Side chains at the interface of a minibinder and a cyanovirin-N domain protein

The starting design is an 81-residue minibinder that lays one of its strands alongside a strand of its target, a cyanovirin-N domain-containing protein from leotiomyceta.

Target sequence: MKPSTIFISAISYVSLASSAAIANPDDSLNALEKRSCFKTGASYGAEKAAANKAALTACSGALTGTYSKRETRVKCYPIGNNKVVMLTIGLTGKNAPSSRTIYSQECFDGLSKEIECSKGGDTTYGNWRYRADPNEGSC

Starting design: QDELEELDEIIRSMARMASQISLAPGESKSIPLEVKNAKDGPFRVIMEWEDKDGNRWRLSFKSEREGDDLLSRGILERLPQ

Folding the sequences together gives this model.
Amino acid sequence: MKPSTIFISAISYVSLASSAAIANPDDSLNALEKRSCFKTGASYGAEKAAANKAALTACSGALTGTYSKRETRVKCYPIGNNKVVMLTIGLTGKNAPSSRTIYSQECFDGLSKEIECSKGGDTTYGNWRYRADPNEGSC
Amino acid sequence: QDELEELDEIIRSMARMASQISLAPGESKSIPLEVKNAKDGPFRVIMEWEDKDGNRWRLSFKSEREGDDLLSRGILERLPQ
């Protein structure tokens, strides 16, 4: 039995073109997070609520805990309608400490903000990278 | 950022290699991976998912500094039921 190929496809389609200098109408839908919304790729569509439930599940377990500097954890969840959401948290950034712990509320707050981006987002706050990326297919 | 791009390339390489491997439950296999530029120190990547048949997987990558060298290891596991 083999792992899904969705991870290969998902990574190759991600395009980050966020800029504070460009005032797009689509960007206004994400007023709390003006940067790092993806402009291309799959959209959550009607499955955004399922994506938030996936983030809650991930933040009740696998994506919480103590990370080492430069550690990244990734989870993939089906969200219905032949779509998945890929959720990523990493301890990164120029001045990240050697280790740091993230708990459920901070985990969910970070991921849910990226889920507000209709095509996904990837934003670093302080030392935490949060990415939520909808994709077609299965995990 | 160069760090994020290198991480994303590692993730893509791991997923490509993993898609070519069959495992029994509880089995694991080392995946050959190459790290070209690890100037900022070691990485760790852990990916976990459930496939459409309900099987659970973990793919982990670890690079560690040994002297001036950076050693890397990727491991694909099929988790027990």
């Amino acid at each position: 039995m083999k792992p899904s190929t969705i991870f290969i496809s998902a990574i190759s389609y991600v395009s980050l073109a966020s800029s504070a200098a460009i005032a797009n109408p689509d960007d206004s839908l994400n007023a709390l997070e003006k940067r790092s919304c993806f402009k291309t790729g799959a959209s959550y569509g009607a499955e955004k609520a399922a994506a938030n439930k996936a983030a809650l599940t991930a933040c009740s377990g696998a994506l919480t805990g103590t990370y080492s500097k430069r550690e990244t954890r990734v989870k993939c969840y089906p969200i219905g309608n032949n779509k998945v959401v890929m959720l990523t948290i990493g301890l990164t950034g120029k001045n990240a400490p050697s280790s740091r712990t993230i708990y459920s509320q901070e985990c969910f707050d970070g991921l849910s903000k990226e889920i507000e981006c209709s095509k996904g987002g990837d934003t670093t706050y302080g030392n935490w990278r949060y990415r939520a990326d909808p994709n077609e297919g299965s995990c | 950022q160069d760090e994020l791009e290198e991480l994303d390339e590692i993730i893509r390489s791991m997923a490509r290699m993993a898609s070519q491997i069959s495992l029994a439950p509880g089995e694991s296999k080392s995946i050959p991976l190459e790290v070209k530029n690890a100037k900022d120190g070691p990485f760790r990547v852990i990916m976990e998912w459930e496939d459409k048949d309900g099987n659970r997987w973990r793919l982990s990558f670890k690079s560690e500094r040994e002297g001036d060298d950076l050693l890397s290891r990727g491991i694909l596991e099929r988790l027990p039921q």

Binder residues R44, I46 and E48, in the second strand, form backbone hydrogen bonds with target R70, T72 and V74. The binder's first helix adds salt bridges, from E3 to target R70 and from D8 to target R129. All structures and binding effects here are computed rather than measured, and may be mistaken.

Each variant makes one replacement in the best design so far. The first is R12K, at a helix arginine that rests against target I11. Is the binder expected to attach better afterward?

Prediction: No, about as before. Lysine keeps the positive charge but has no lasting contact with the target, which suggests that touching I11 contributes little. R12 stays.

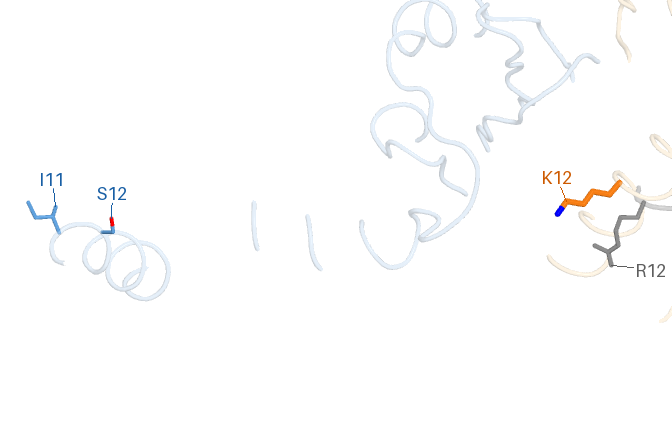
R12K near target I11 and S12, with the old side chain in gray, the new one in orange and target residues in blue. Only one of the repeated predictions is pictured each time, with dashes for its possible hydrogen bonds; some don't hold up in repeat predictions, and the text doesn't count them.

L4N puts a polar amide in place of a helix leucine that lies against target R129. Does predicted binding get worse or better?

Prediction: Better, most likely. The asparagine keeps the R129 contact and adds a hydrogen bond to target T92. Elsewhere, binder S22 meets target M1, and binder L23 forms a backbone hydrogen bond with it. A small amide probably suits this polar patch better than leucine does. L4N is carried forward.

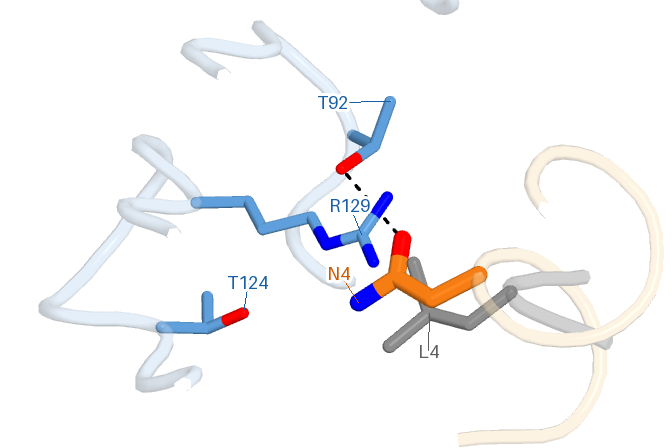
L4N with target T92, T124 and R129.

S19R lengthens and charges a helix side chain that touches target T5. Does it leave modelled binding unchanged?

Prediction: Yes, essentially unchanged. The arginine hydrogen-bonds to the backbone of target C139, and the pose shifts. Binder M47 gains target M86, while binder A15 leaves target F7 and binder S22 and L23 let go of M1. Gains and losses may cancel, and S19 stays.

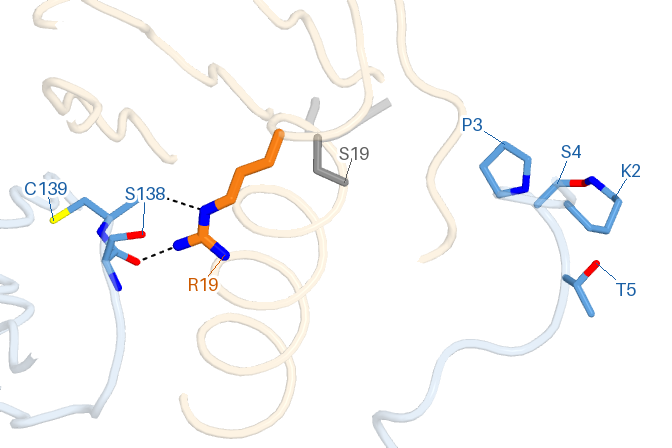
S19R with target K2 through T5, S138 and C139.

N4Y puts an aromatic ring where the binder's asparagine bonds to target T92 and touches R129. Is this expected to be a worse binder than the best design so far?

Prediction: Yes, it binds worse. Tyrosine lies against T92 and R129 and hydrogen-bonds to target T124 instead, while binder R44 gains a bond to target S68. These additions apparently do not make up for the extra bulk or the missing T92 bond.

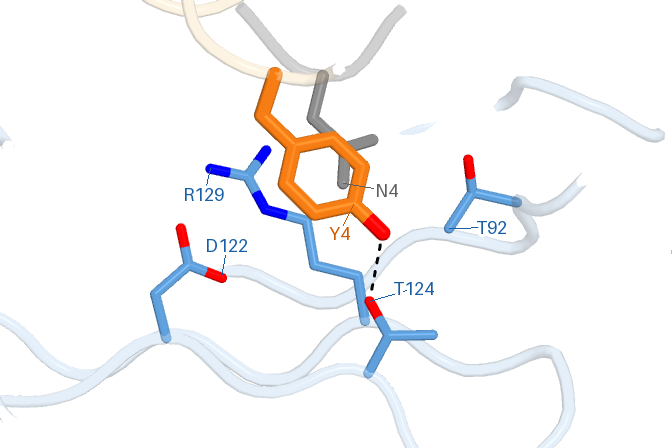
N4Y with target T92, D122, T124 and R129.

M47R replaces a methionine in the binder's second strand that nestles against target F7 and V74. How would it change modelled engagement with the target?

Prediction: It weakens engagement greatly. No reliable bound arrangement emerges, so the arginine's contacts are unknown. A plausible cause is the cost of pushing a charge against hydrophobic side chains, right beside the paired strands.

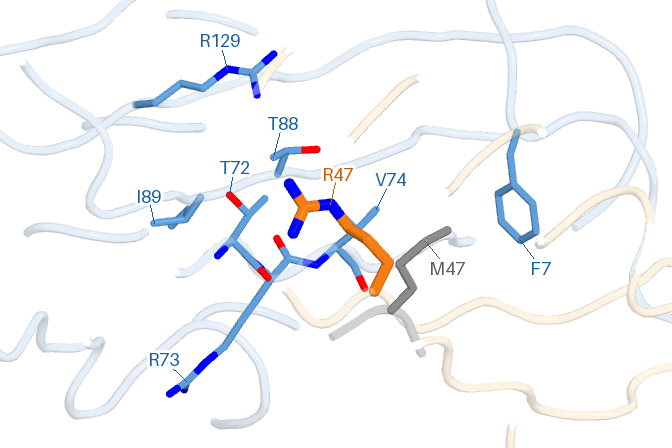
M47R laid onto the earlier design's pose, with target residues including F7, T72 and V74.

D8P changes the helix aspartate that forms a salt bridge with target R129 while sitting near the similarly charged target D122. Is the binder predicted to attach better?

Prediction: No, it attaches far less well, and it cannot be placed on the target with any certainty. Proline removes the salt bridge and lacks the backbone hydrogen that a helix needs. Either effect could outweigh any relief from repulsion by D122.

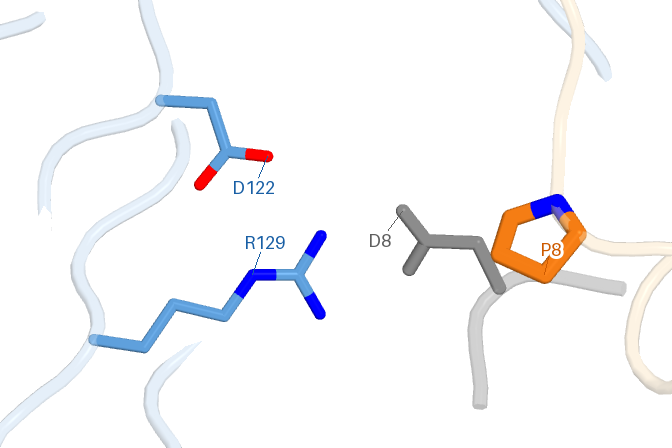
D8P laid onto the earlier design's pose, with target D122 and R129.

E3R reverses the charge of the binder glutamate that leans on target R70 and forms a salt bridge with it. Does computed binding get worse or better?

Prediction: Worse, most likely. The binder adopts a different pose. There the arginine touches target F38, bonds to the backbones of T40 and K119, and pairs with D133, though it also approaches the positive R131. Repulsion from R70 may have made the original pose less favorable.

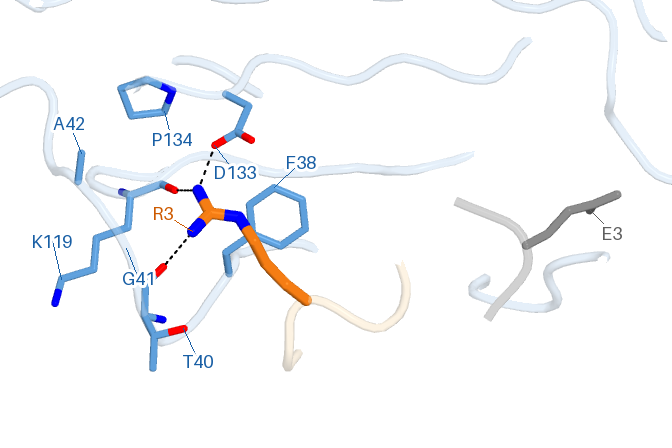
E3R with the old binder laid onto the new pose, near target F38, T40, K119 and D133.

E48D shortens a binder strand residue whose backbone bonds to that of target V74. Does it leave predicted binding unchanged?

Prediction: No, binding goes down. The backbone bond survives, so the contacts do not explain the result. Aspartate is generally less comfortable in a strand than glutamate, which may play a part.

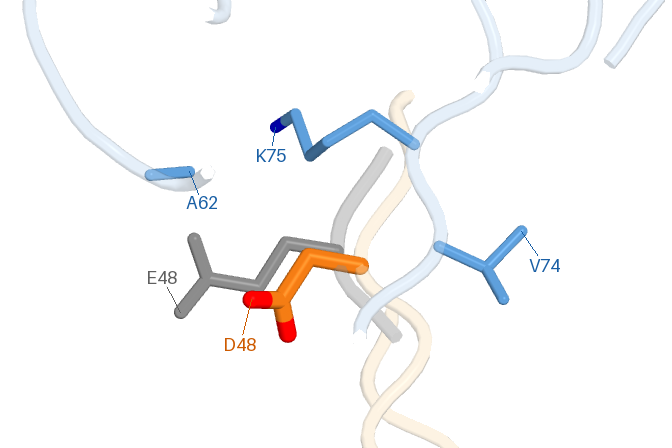
E48D with target A62, V74 and K75.

N4D turns the binder amide that bonds to target T92 and touches R129 into an acid of similar size. Is the variant a worse binder in the model?

Prediction: Yes, it binds worse. Aspartate still touches R129, but forms no salt bridge with it and loses the T92 bond. Leucine and tyrosine also lack that bond, which suggests that the amide's hydrogen bonding matters here, and small size alone is not enough.

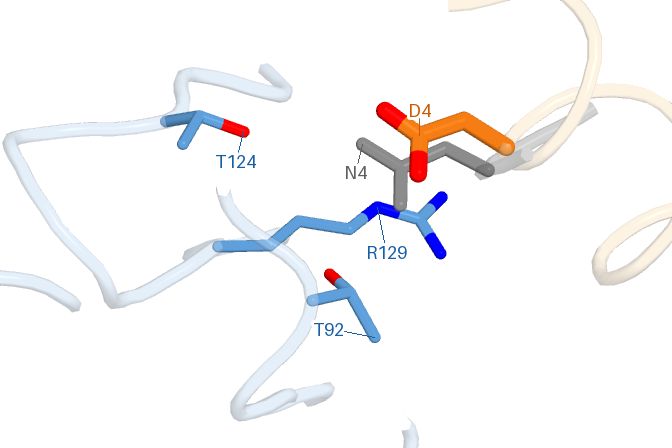
N4D with target T92, T124 and R129.

E3P puts proline near the start of the binder's helix, in place of the glutamate paired with target R70. How would it change predicted engagement?

Prediction: It weakens engagement. Proline finds no stable partner, binder F43 comes away from R70, and binder S22 leaves target M1. Since arginine also fares worse here, the negative charge facing R70 is probably what counts.

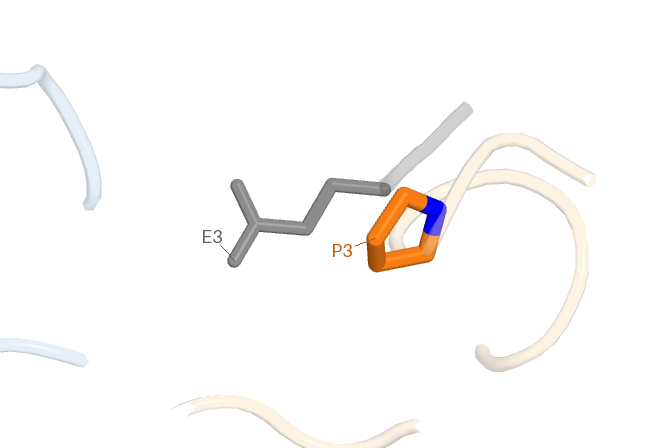
E3P with the old binder laid onto the new pose and no target residue near enough to draw.

V45Y enlarges a valine in the binder's pairing strand that only grazes target T72. Is the binder expected to attach better than before?

Prediction: No, it attaches less well. Tyrosine presses against target T72 and V74, but with the binder in a different pose. The ring may be too large for the original arrangement, so more local contact need not mean a better overall fit.

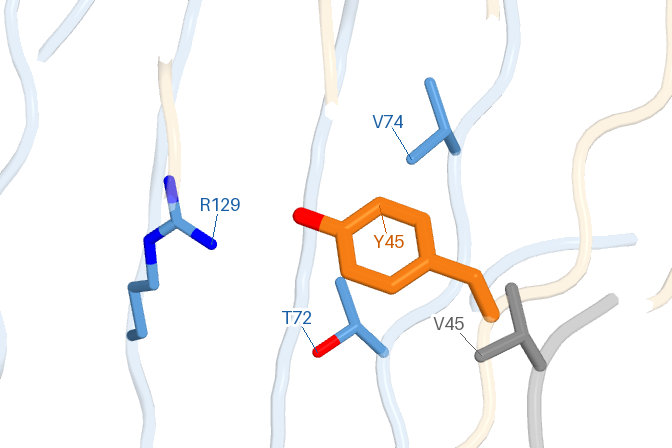
V45Y with target T72, V74 and R129.

D40A removes the charge from a binder loop residue whose backbone hydrogen-bonds to target R70. Does modelled binding get worse or better?

Prediction: Better, most likely. Alanine makes no persistent target contact. Binder L7 now rests on target T72, while binder M47 loses target F7. The altered loop may let the helix settle more favorably, though the contacts give no clear explanation. D40A is carried forward alongside L4N.

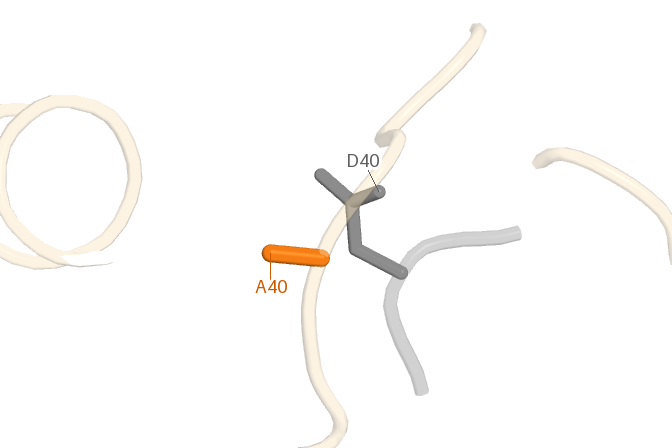
D40A with the old binder laid onto the new pose and no target residue within drawing range.

D2T replaces an aspartate at the start of the binder's helix that has no regular contact with the target. Does it leave computed binding unchanged?

Prediction: No, binding goes down. Threonine has no regular contact either, yet the pose shifts. Binder D8 gains a salt bridge to target R131, but binder R44 loses its backbone bond to target R70, and binder W49 and W57 lose target P3 and M1, respectively. Aspartate often stabilizes the start of a helix, so the effect may be indirect.

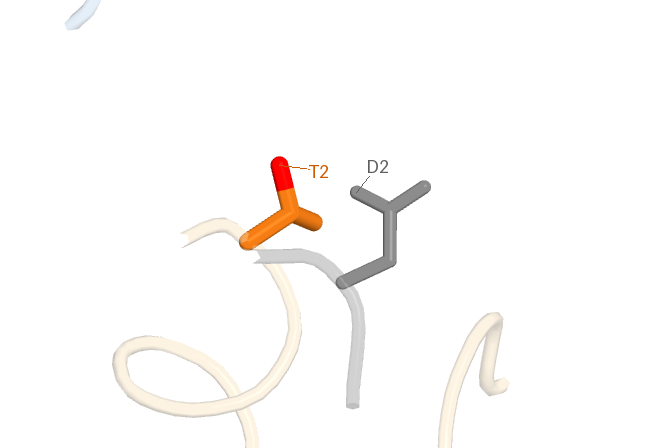
D2T, with no target residue close enough to show.

S22P stiffens a binder loop at a serine that lightly brushes target M1 and K2. Is this predicted to bind worse than the best design so far?

Prediction: Yes, it binds worse. Proline holds no target contact, and the binder shifts. Its R44 gains a bond to target S68, but W49 and W57 again lose target P3 and M1. A restricted loop may accommodate the target's N-terminus less well.

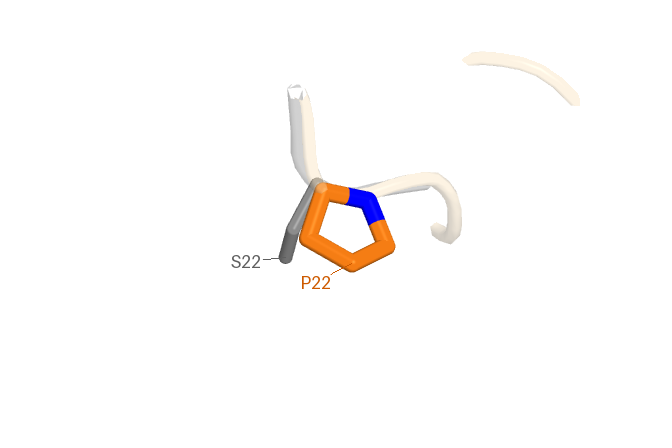
S22P with the old binder laid onto the new pose and no target residue close enough to show.

K36P changes a lysine in the binder's first strand that has no sustained contact with the target. How would it change computed engagement?

Prediction: It weakens engagement. Proline also finds no partner, and binder D8 gains the salt bridge to target R131. These contacts do not account for the decline, but proline may disturb the binder's own sheet.

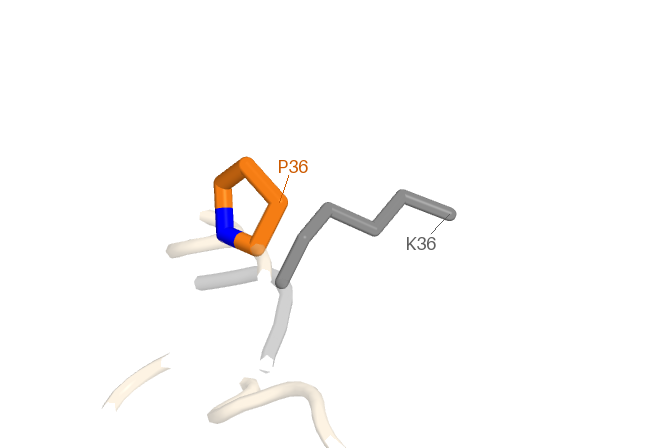
K36P, with no target residue near enough to draw.

W57Y puts a smaller aromatic in the binder's third strand, where tryptophan lies against target M1, K2 and P3. Does the modelled binder attach better afterward?

Prediction: No, it attaches less well. Tyrosine keeps none of those contacts, and the pose shifts. Binder W49 loses target P3, while binder D8 picks up target R131. The broad tryptophan ring probably gives the target's N-terminus a platform that tyrosine cannot match.

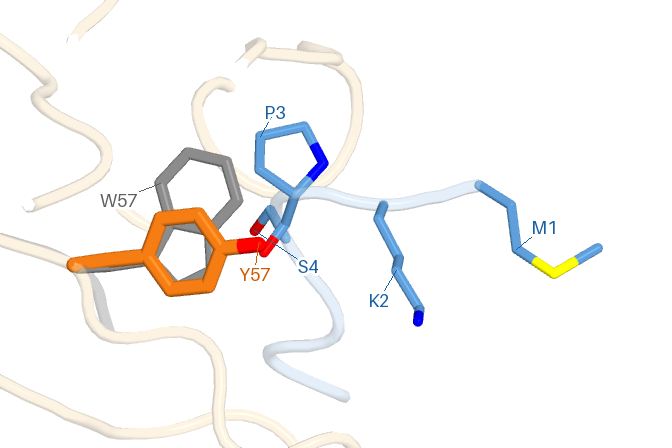
W57Y with target M1, K2, P3 and S4.

G41E adds an acidic side chain to a binder loop glycine that just reaches target R70. Does predicted binding get worse or better?

Prediction: Worse, most likely. The glutamate lies against R70, the backbones of binder E41 and P42 bond to that arginine, and binder D8 pairs with target R131. But the pose shifts, separating binder W49 from target P3 and W57 from M1. The gains around R70 seem to cost more valuable contacts elsewhere.

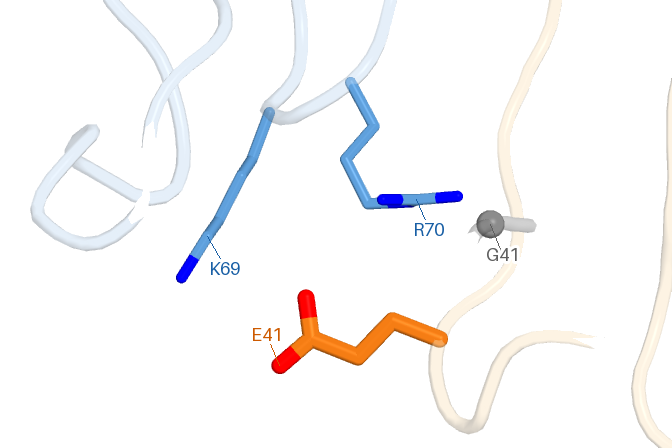
G41E with the old binder laid onto the new pose, beside target K69 and R70.

F43D puts an acid in place of the binder strand phenylalanine that rests against target R70. Does it leave modelled binding unchanged?

Prediction: No, binding goes down sharply. The binder takes a different pose, and the aspartate only skims R70 despite their opposite charges. The ring probably supports the long arginine side chain, and may also stabilize the binder's own strand.

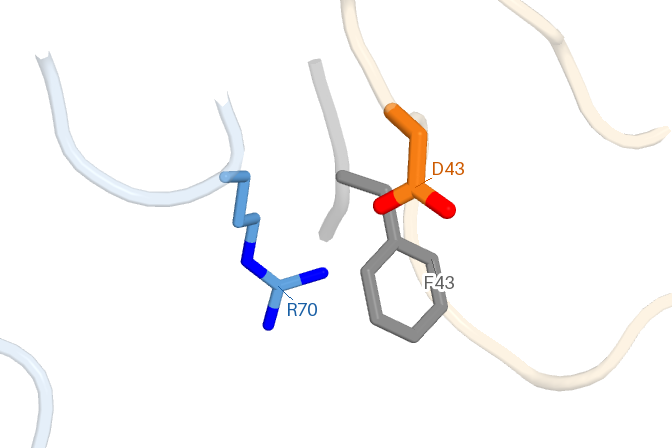
F43D with target R70.

The best design overall carries L4N and D40A. It is predicted to bind far better than the starting design, with a confidently modelled interface.

Final design: QDENEELDEIIRSMARMASQISLAPGESKSIPLEVKNAKAGPFRVIMEWEDKDGNRWRLSFKSEREGDDLLSRGILERLPQ

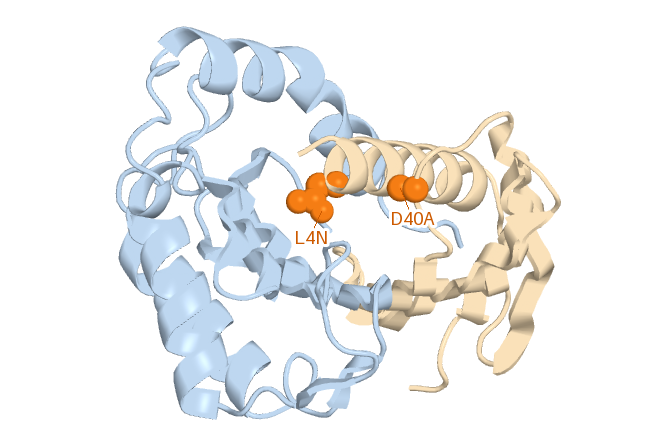
The whole final complex, with the target in pale blue, the binder in pale orange and the side chains from L4N and D40A as orange spheres.

The predictions favor a binder that pairs its backbone with target R70, T72 and V74 through positions 44, 46 and 48. Side chains along that strand matter too: an aromatic at 43, a compact valine at 45, a hydrophobic methionine at 47, and glutamate over aspartate at 48. In the preceding loop, alanine is preferred to aspartate at 40, and glycine to glutamate at 41.

On the binder's helix, they favor acids at 3 and 8 facing target R70 and R129, with L7 against target T72. Asparagine is the best residue tried at 4, although its bond to target T92 is not among the final design's contacts. The target's N-terminus is held by binder W49 and W57, helped by N55, R78 and the backbone of L23. Positions 12 and 19 tolerate the replacements tried.

The largest predicted losses come from aspartate at 43, arginine at 47 and proline at 8. Proline is also disfavored at 3, 22 and 36, as is threonine at 2. A new salt bridge to target R131 is no sign of progress, since every variant that gains it through D8 fares worse. The predictions favor keeping the strands paired, the helix acids on their original arginines, and both tryptophans against the target's N-terminus.